# Fitting a minibinder to a nucleotidyltransferase domain

The target was a polymerase beta nucleotidyltransferase domain-containing protein from Clostridiaceae. Its binding site combined a helix and neighbouring strands, rich in acidic side chains, with hydrophobic patches and a polar loop.

Target sequence: MNLVEDDDLYNKEEIIKLLKSEEIIEKFKSENINSVVVFGSVLTEEFEDYSDVDIAILSENKISLNNIMELEESLSSILKREIDIIDLNNENLSLRFKVSVYDSGIVIYNDKLDLYSKDYNKTDIIYKNNEEFRYFRERDVIYDE

Starting minibinder, 63 residues: LNLNPREREAVRFARKLGRRFKRGGSSFPNLAKDVAELARRFGASDEVERALLEAAREDFFDN

The two are predicted to dock like this:
Amino acid sequence: MNLVEDDDLYNKEEIIKLLKSEEIIEKFKSENINSVVVFGSVLTEEFEDYSDVDIAILSENKISLNNIMELEESLSSILKREIDIIDLNNENLSLRFKVSVYDSGIVIYNDKLDLYSKDYNKTDIIYKNNEEFRYFRERDVIYDE
Amino acid sequence: LNLNPREREAVRFARKLGRRFKRGGSSFPNLAKDVAELARRFGASDEVERALLEAAREDFFDN
């Protein structure tokens, strides 16, 4: 019995299944998007009926903000909630934000170019170098007592 | 300011850009550059472009 089904939006498992569907994956491919990562609350116990769905993308060529806006509108119609698409190639994203996406996100689409692994490895190397730099600074302060 | 439906959607998207840039640790000048590009592709009038920037600024700075 589905007492709640008529009033309910898709739960997080259903959202992930829909995002992996041929219909939705084809929408990403039609925009020449090479890798798609789901992250944020949809992967956690904090996900609520009206929570946004966070999606990160990678593409070989830059996708315009207008095309991102149109894709968000299309997916929002299907998933019945706001979709927030973030381009991981955006040079203005903080390193901390990108690390959080790669640490907690799941890949739902990745083509032969494997931009996901390339950008993940690049981000991981940069983060570890910065982490070591911060560690040494904190150690120096402690020793200067 | 009277906005047609497409312009209203652009304003909503500009607000999302503000939140996205704040969340992503970006700066307001970089947000403003993206908003200007959005306005250009929309063919926005100067009035509409100012509305887009104000909407993005509000969500970026908690106005």
């Amino acid at each position: 019995m589905n007492l709640v089904e008529d009033d309910d939006l898709y739960n997080k498992e259903e959202i992930i299944k829909l995002l992996k569907s041929e219909e939705i994956i084809e929408k990403f491919k039609s925009e020449n998007i090479n890798s798609v990562v789901v992250f944020g609350s949809v992967l956690t116990e904090e996900f609520e009926d009206y929570s946004d769905v966070d999606i990160a993308i990678l593409s070989e060529n830059k996708i315009s903000l207008n095309n991102i806006m149109e894709l968000e509108e299309s997916l929002s119609s299907i998933l019945k909630r706001e979709i927030d698409i973030i381009d991981l190639n955006n040079e203005n994203l903080s390193l901390r934000f990108k690390v959080s996406v790669y640490d907690s996100g799941i890949v739902i689409y990745n083509d032969k170019l494997d931009l996901y692994s390339k950008d993940y490895n690049k981000t991981d190397i940069i983060y570890k170098n910065n982490e070591e730099f911060r560690y040494f600074r904190e150690r120096d302060v402690i020793y200067d007592e | 300011l009277n906005l047609n439906p497409r312009e209203r959607e652009a304003v909503r998207f500009a607000r999302k850009l503000g939140r996205r840039f704040k969340r992503g640790g970006s700066s307001f000048p970089n947000l403003a550059k993206d908003v200007a590009e959005l306005a250009r592709r929309f063919g926005a009038s100067d009035e509409v472009e100012r509305a887009l920037l104000e909407a993005a600024r509000e969500d970026f700075f908690d106005n």

Every structure and every effect on binding described here was computed rather than measured.

In the starting model, the binder's first helix pointed Arg12, Lys16, Arg20 and Arg23 at target carboxylates, while its second helix lay against target Leu65, Asn66 and Met69. Each variant was built from, and compared with, the best design so far, called the parent sequence.

## The first helix and the loop beyond it

With G24L/G25Q, predicted binding weakened. Binder Gly24 had hydrogen-bonded through its backbone to target Ser94, which Gly25 only grazed, but the variant could not be placed reliably. Losing both glycines may have strained the turn out of the helix.

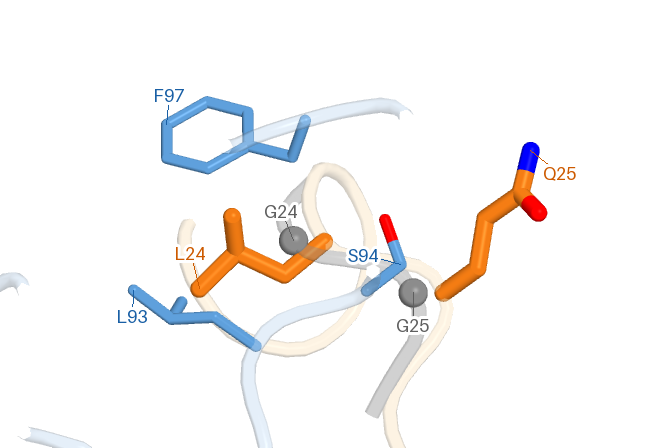
G24L/G25Q overlaid on the parent's pose, with old side chains gray, new ones orange, and target Leu93, Ser94 and Phe97 blue. Each close-up shows one of several predicted models, with close polar atoms joined by dashes; only those that persist from model to model count as bonds in the text.

The predicted effect of E9K/S26D was a decrease in binding. Binder Glu9 had sat near the like-charged target Glu73, and Ser26 had brushed target Asn92 and Leu93. Relieving that repulsion looked helpful, but no dependable complex emerged, and the contacts did not explain why.

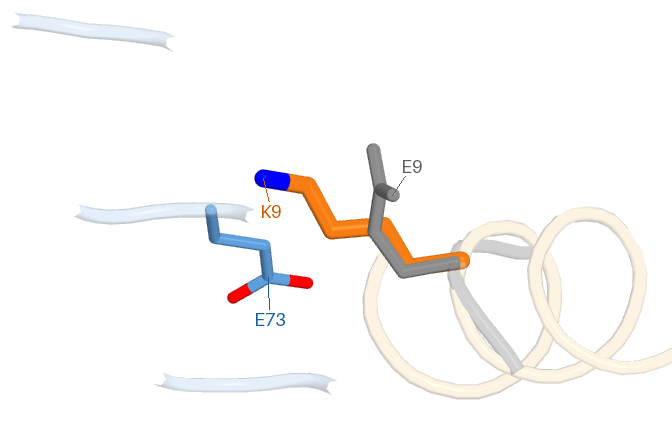
E9K overlaid on the parent's pose beside target Glu73.

With R20K/G24T, predicted binding improved greatly. Binder Lys20 kept arginine's contacts with target Glu72 and Ile86, trading the Asp84 salt bridge for a hydrogen bond to the Ile85 backbone. Binder Thr24 retained the backbone bond to target Ser94 and added packing against Ile86, Leu93 and Phe97, plausibly filling space that glycine had left empty. Neither replacement was tested alone, and both entered the parent sequence.

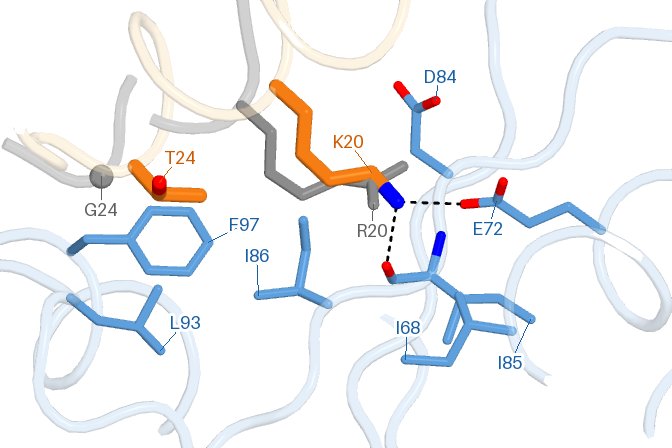
R20K/G24T among target Glu72, Asp84, Ile85, Ile86, Leu93 and Phe97.

## The second helix

The affinity of D34E/E37R was estimated to be far below the parent's. Binder Glu34 still rested on target Leu65, as aspartate had, but Arg37 lost glutamate's contact there. Binder Leu38 and Arg41 also let go of target Met69, suggesting that the second helix sat less snugly.

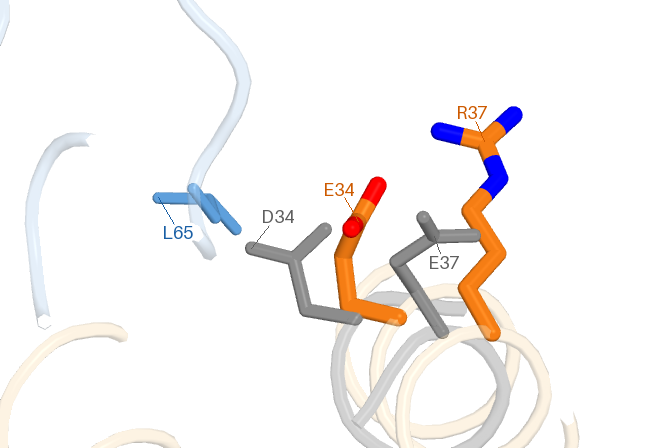
D34E/E37R beside target Leu65.

## The acidic patch and its borders

K20L came with a sharp drop in predicted affinity. Binder Lys20 had bonded to target Glu72 and the Ile85 backbone while lying against Ile86, whereas the variant found no convincing position. Leucine could offer hydrocarbon surface, so the missing charged tip was the likely problem.

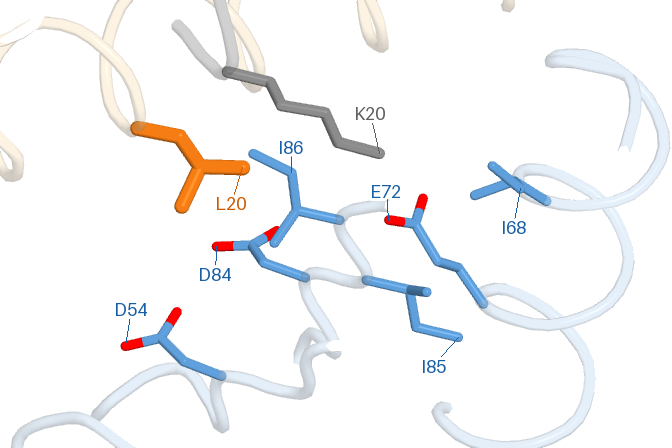
K20L near target Glu72, Asp84, Ile85 and Ile86.

Taking on K16E/K20E was predicted to cause a large loss of binding. Binder Lys16 had formed salt bridges with target Glu72, Glu82 and Asp84, and Lys20 had shared Glu72. The variant had no reliable placement, probably because the glutamates brought negative charge to an already negative surface.

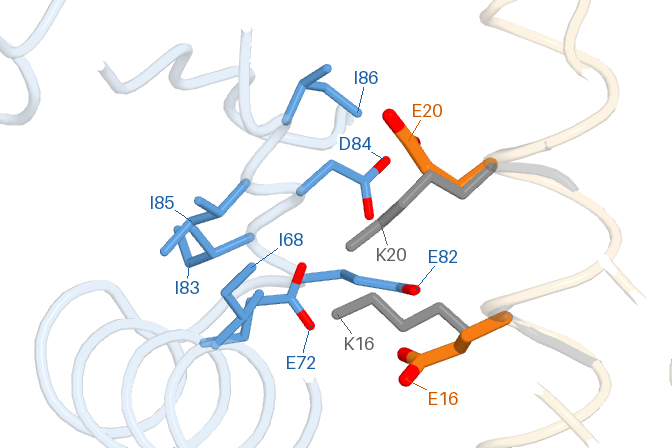
K16E/K20E overlaid on the parent's pose near target Glu72, Glu82 and Asp84.

For K20R/S26D, the computed change in binding was an increase. Binder Arg20 gave up lysine's backbone bond and again bridged both target Glu72 and Asp84. Binder Asp26 exchanged serine's bond to the target Asn92 backbone for one to Asn90, while resting against Asn92. Binder Arg23 also gained packing on target Phe39 and Phe97. The pair was carried forward, with the credit unresolved between them.

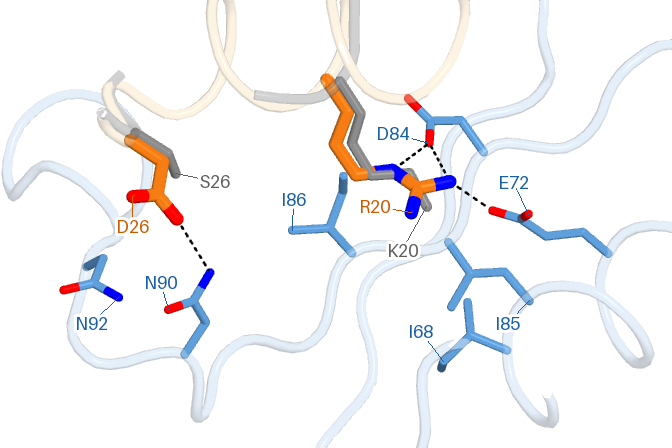
K20R/S26D with target Glu72, Asp84, Ile86, Asn90 and Asn92.

With K16E/N30A, modelled binding weakened severely. Binder Lys16 had engaged target Glu72, Glu82 and the Ile83 backbone, while Asn30 hardly reached target Asn92. No trustworthy complex remained. Charge reversal seemed the likelier cause, although the alanine could have contributed.

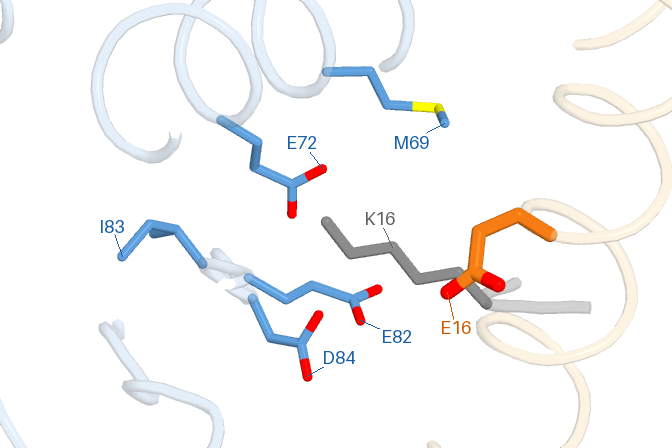
K16E facing target Glu72, Glu82, Ile83 and Asp84.

The affinity of F13V was estimated to be close to that of the parent sequence, which was retained. Binder Val13 touched target Met69 as phenylalanine had, and binder Arg12 gained a salt bridge to target Glu82. The aromatic ring appeared dispensable.

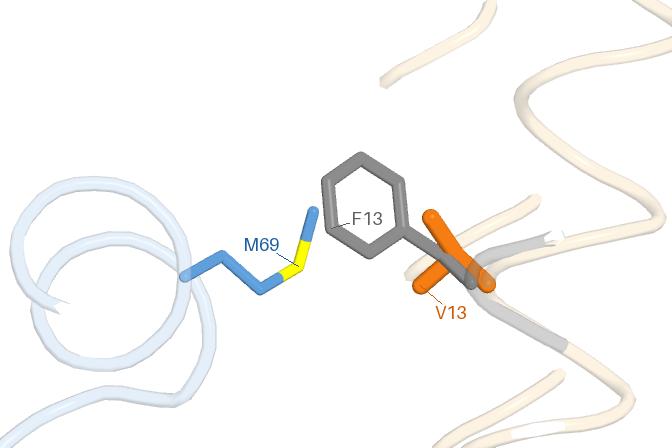
F13V beside target Met69.

R20W/D34R sent predicted affinity steeply down. Binder Arg20 had paired with target Glu72 and Asp84, and binder Asp34 had leaned on target Leu65. The variant's position was uncertain. A bulky, neutral tryptophan could not reproduce those salt bridges, which may account for part of the loss.

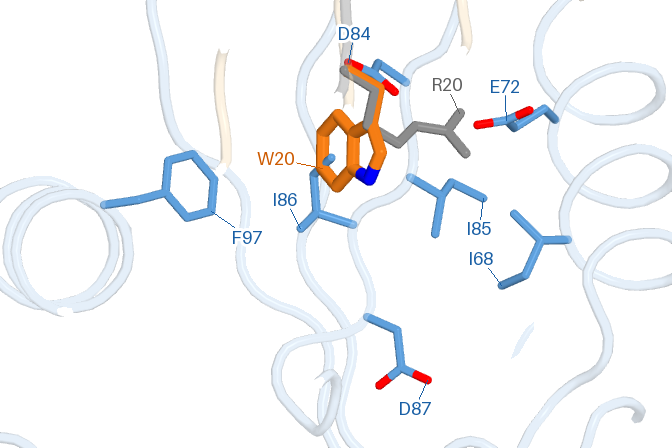
R20W overlaid on the parent's pose near target Glu72, Asp84 and Ile86.

Adopting R20L/R41L was expected to bring a large loss of binding. It removed binder Arg20 from the acidic patch and Arg41 from beside target Asn66, leaving no well-defined complex. As with K20L, the loss of charge at position 20 was a plausible cause.

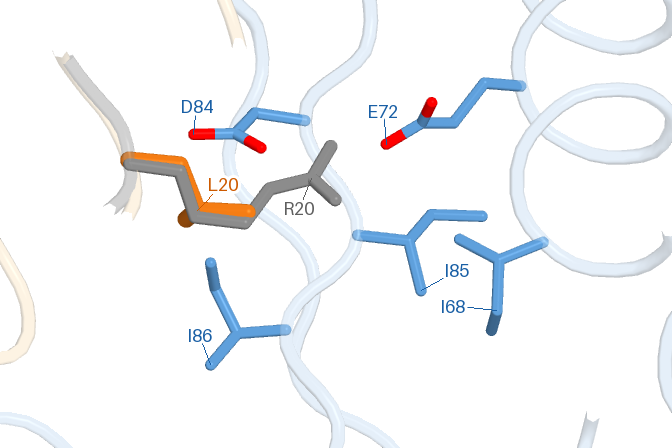
R20L overlaid on the parent's pose near target Glu72, Asp84 and Ile86.

The computed result for K16Y/L17G was a large decrease in binding. Binder Lys16 had supplied salt bridges and Leu17 had covered target Leu65, but the variant could not be positioned with confidence. Beyond the lost charge and packing, a glycine may have loosened the helix.

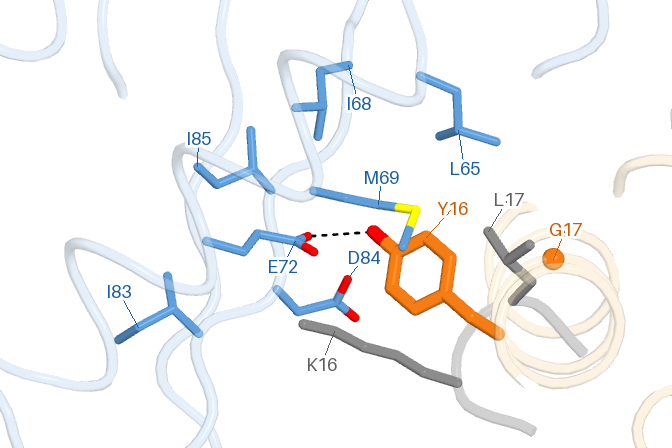
K16Y/L17G near target Leu65, Glu72, Ile83 and Asp84.

With K16Y/R41L, predicted binding weakened greatly. Binder Tyr16 hydrogen-bonded to the target backbone at Ile83 and Asp84 but lacked lysine's salt bridges to Glu72 and Glu82. Binder Leu41 preserved the contact with target Asn66, while binder Arg23 lost its aromatic packing. Neutral hydrogen bonds apparently did not make up for these losses.

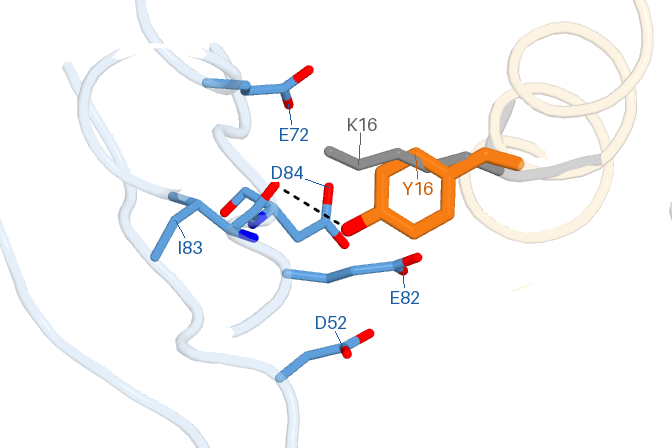
K16Y among target Glu72, Glu82, Ile83 and Asp84.

## The binder's loop and nearby contacts

The affinity of D26E was estimated to match the parent's closely. Like aspartate, binder Glu26 bonded to target Asn90 and touched Asn92, and it also reached Leu93. The loop seemed to accept either length of acidic side chain, and Asp26 stayed.

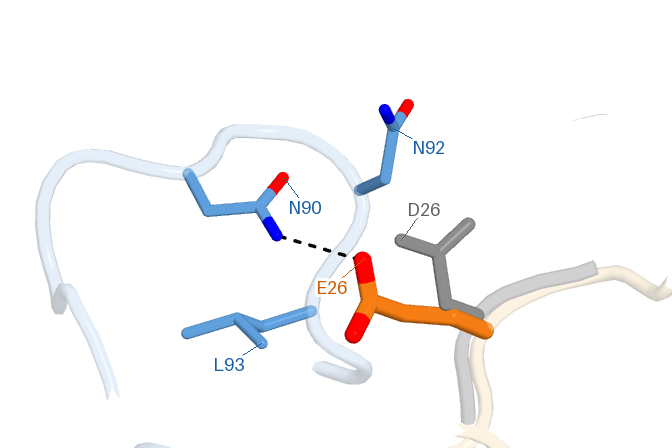
D26E beside target Asn90, Asn92 and Leu93.

G25N/R41M left predicted affinity essentially flat. Binder Asn25 hydrogen-bonded to target Ser94, which glycine had only skimmed, and binder Met41 added target Met69 to the existing Asn66 contact. These extra contacts brought no clear benefit, so neither replacement was kept.

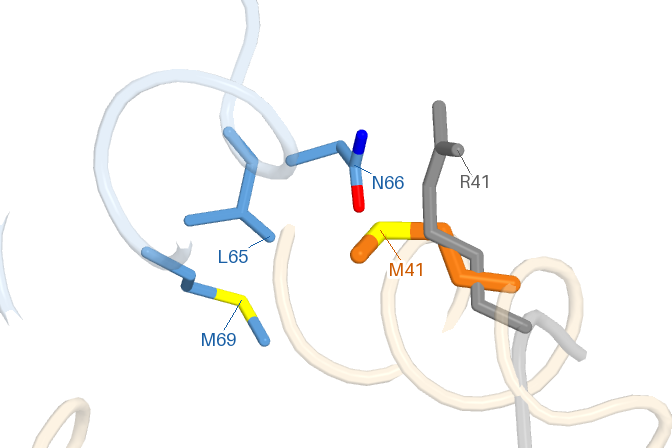
R41M beside target Leu65, Asn66 and Met69.

Taking on D26H was predicted to produce a large loss of binding. Binder His26 lay against target Asn90, Asn92 and Leu93 but lacked aspartate's hydrogen bond to Asn90. Since glutamate had preserved both that bond and the negative charge, one or both probably mattered more than added packing.

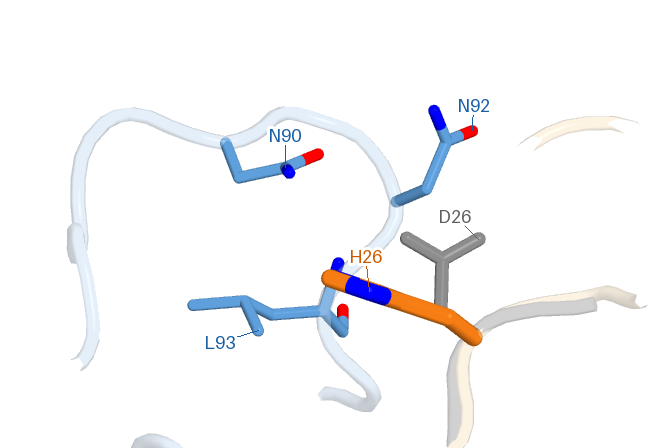
D26H beside target Asn90, Asn92 and Leu93.

## The middle of the first helix

For K16E/R20K, the computed change was a steep decrease in binding. Binder Lys16 and Arg20 had together bridged target Glu72, Glu82 and Asp84, whereas the variant had no credible bound arrangement. Lysine had been tolerated at position 20 earlier, so suspicion fell mainly on Glu16.

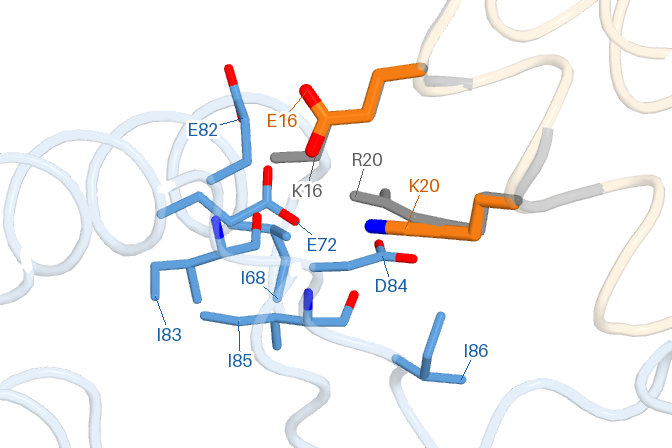
K16E/R20K overlaid on the parent's pose near target Glu72, Glu82 and Asp84.

With F13Q, predicted binding improved, and the replacement was kept. Binder Gln13 maintained phenylalanine's contact with target Met69, while binder Arg12 and Arg41 gained salt bridges to target Glu82 and Glu73, respectively. A polar side chain may have suited this edge of the acidic patch. The Arg12 bridge alone was an unlikely explanation, having also appeared with valine.

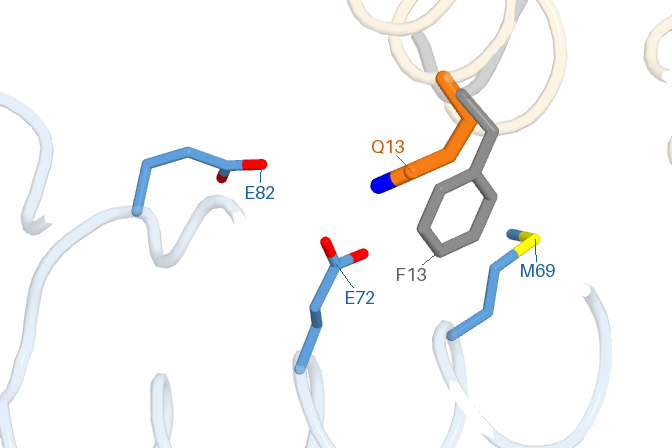
F13Q near target Met69, Glu72 and Glu82.

## The interface as a whole

The best design was the F13Q variant, which differed from the start by F13Q/G24T/S26D, position 20 having returned to arginine. It was predicted to bind far better than the starting design, with a confidently modelled interface.

Final sequence: LNLNPREREAVRQARKLGRRFKRTGDSFPNLAKDVAELARRFGASDEVERALLEAAREDFFDN

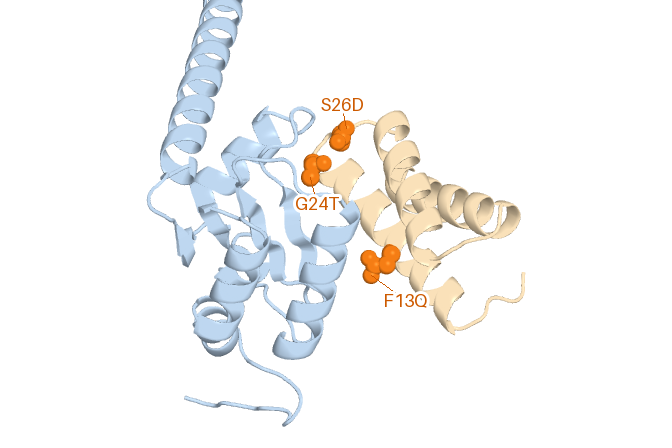
The final complex, with the target pale blue, the binder pale orange and side chains that differ from the start as orange spheres.

The predictions favored a positively charged helical face against the target's acidic patch. Binder Lys16 and Arg20 formed its centre, reaching target Glu72, Glu82 and Asp84, with binder Arg12 and Arg23 on either side. Lysine also served at position 20.

Around that centre, the favored binder had a compact threonine at 24 against target Ile86, Leu93 and Phe97, an acidic side chain at 26 for target Asn90, and glutamine at 13 beside target Met69. Binder Leu17 and the second helix covered target Leu65 and Met69.

The predictions argued against acidic or uncharged replacements at binder positions 16 and 20, and against histidine at 26. On evidence from paired replacements only, they also discouraged putting large side chains at both 24 and 25 or disturbing the second helix's packing.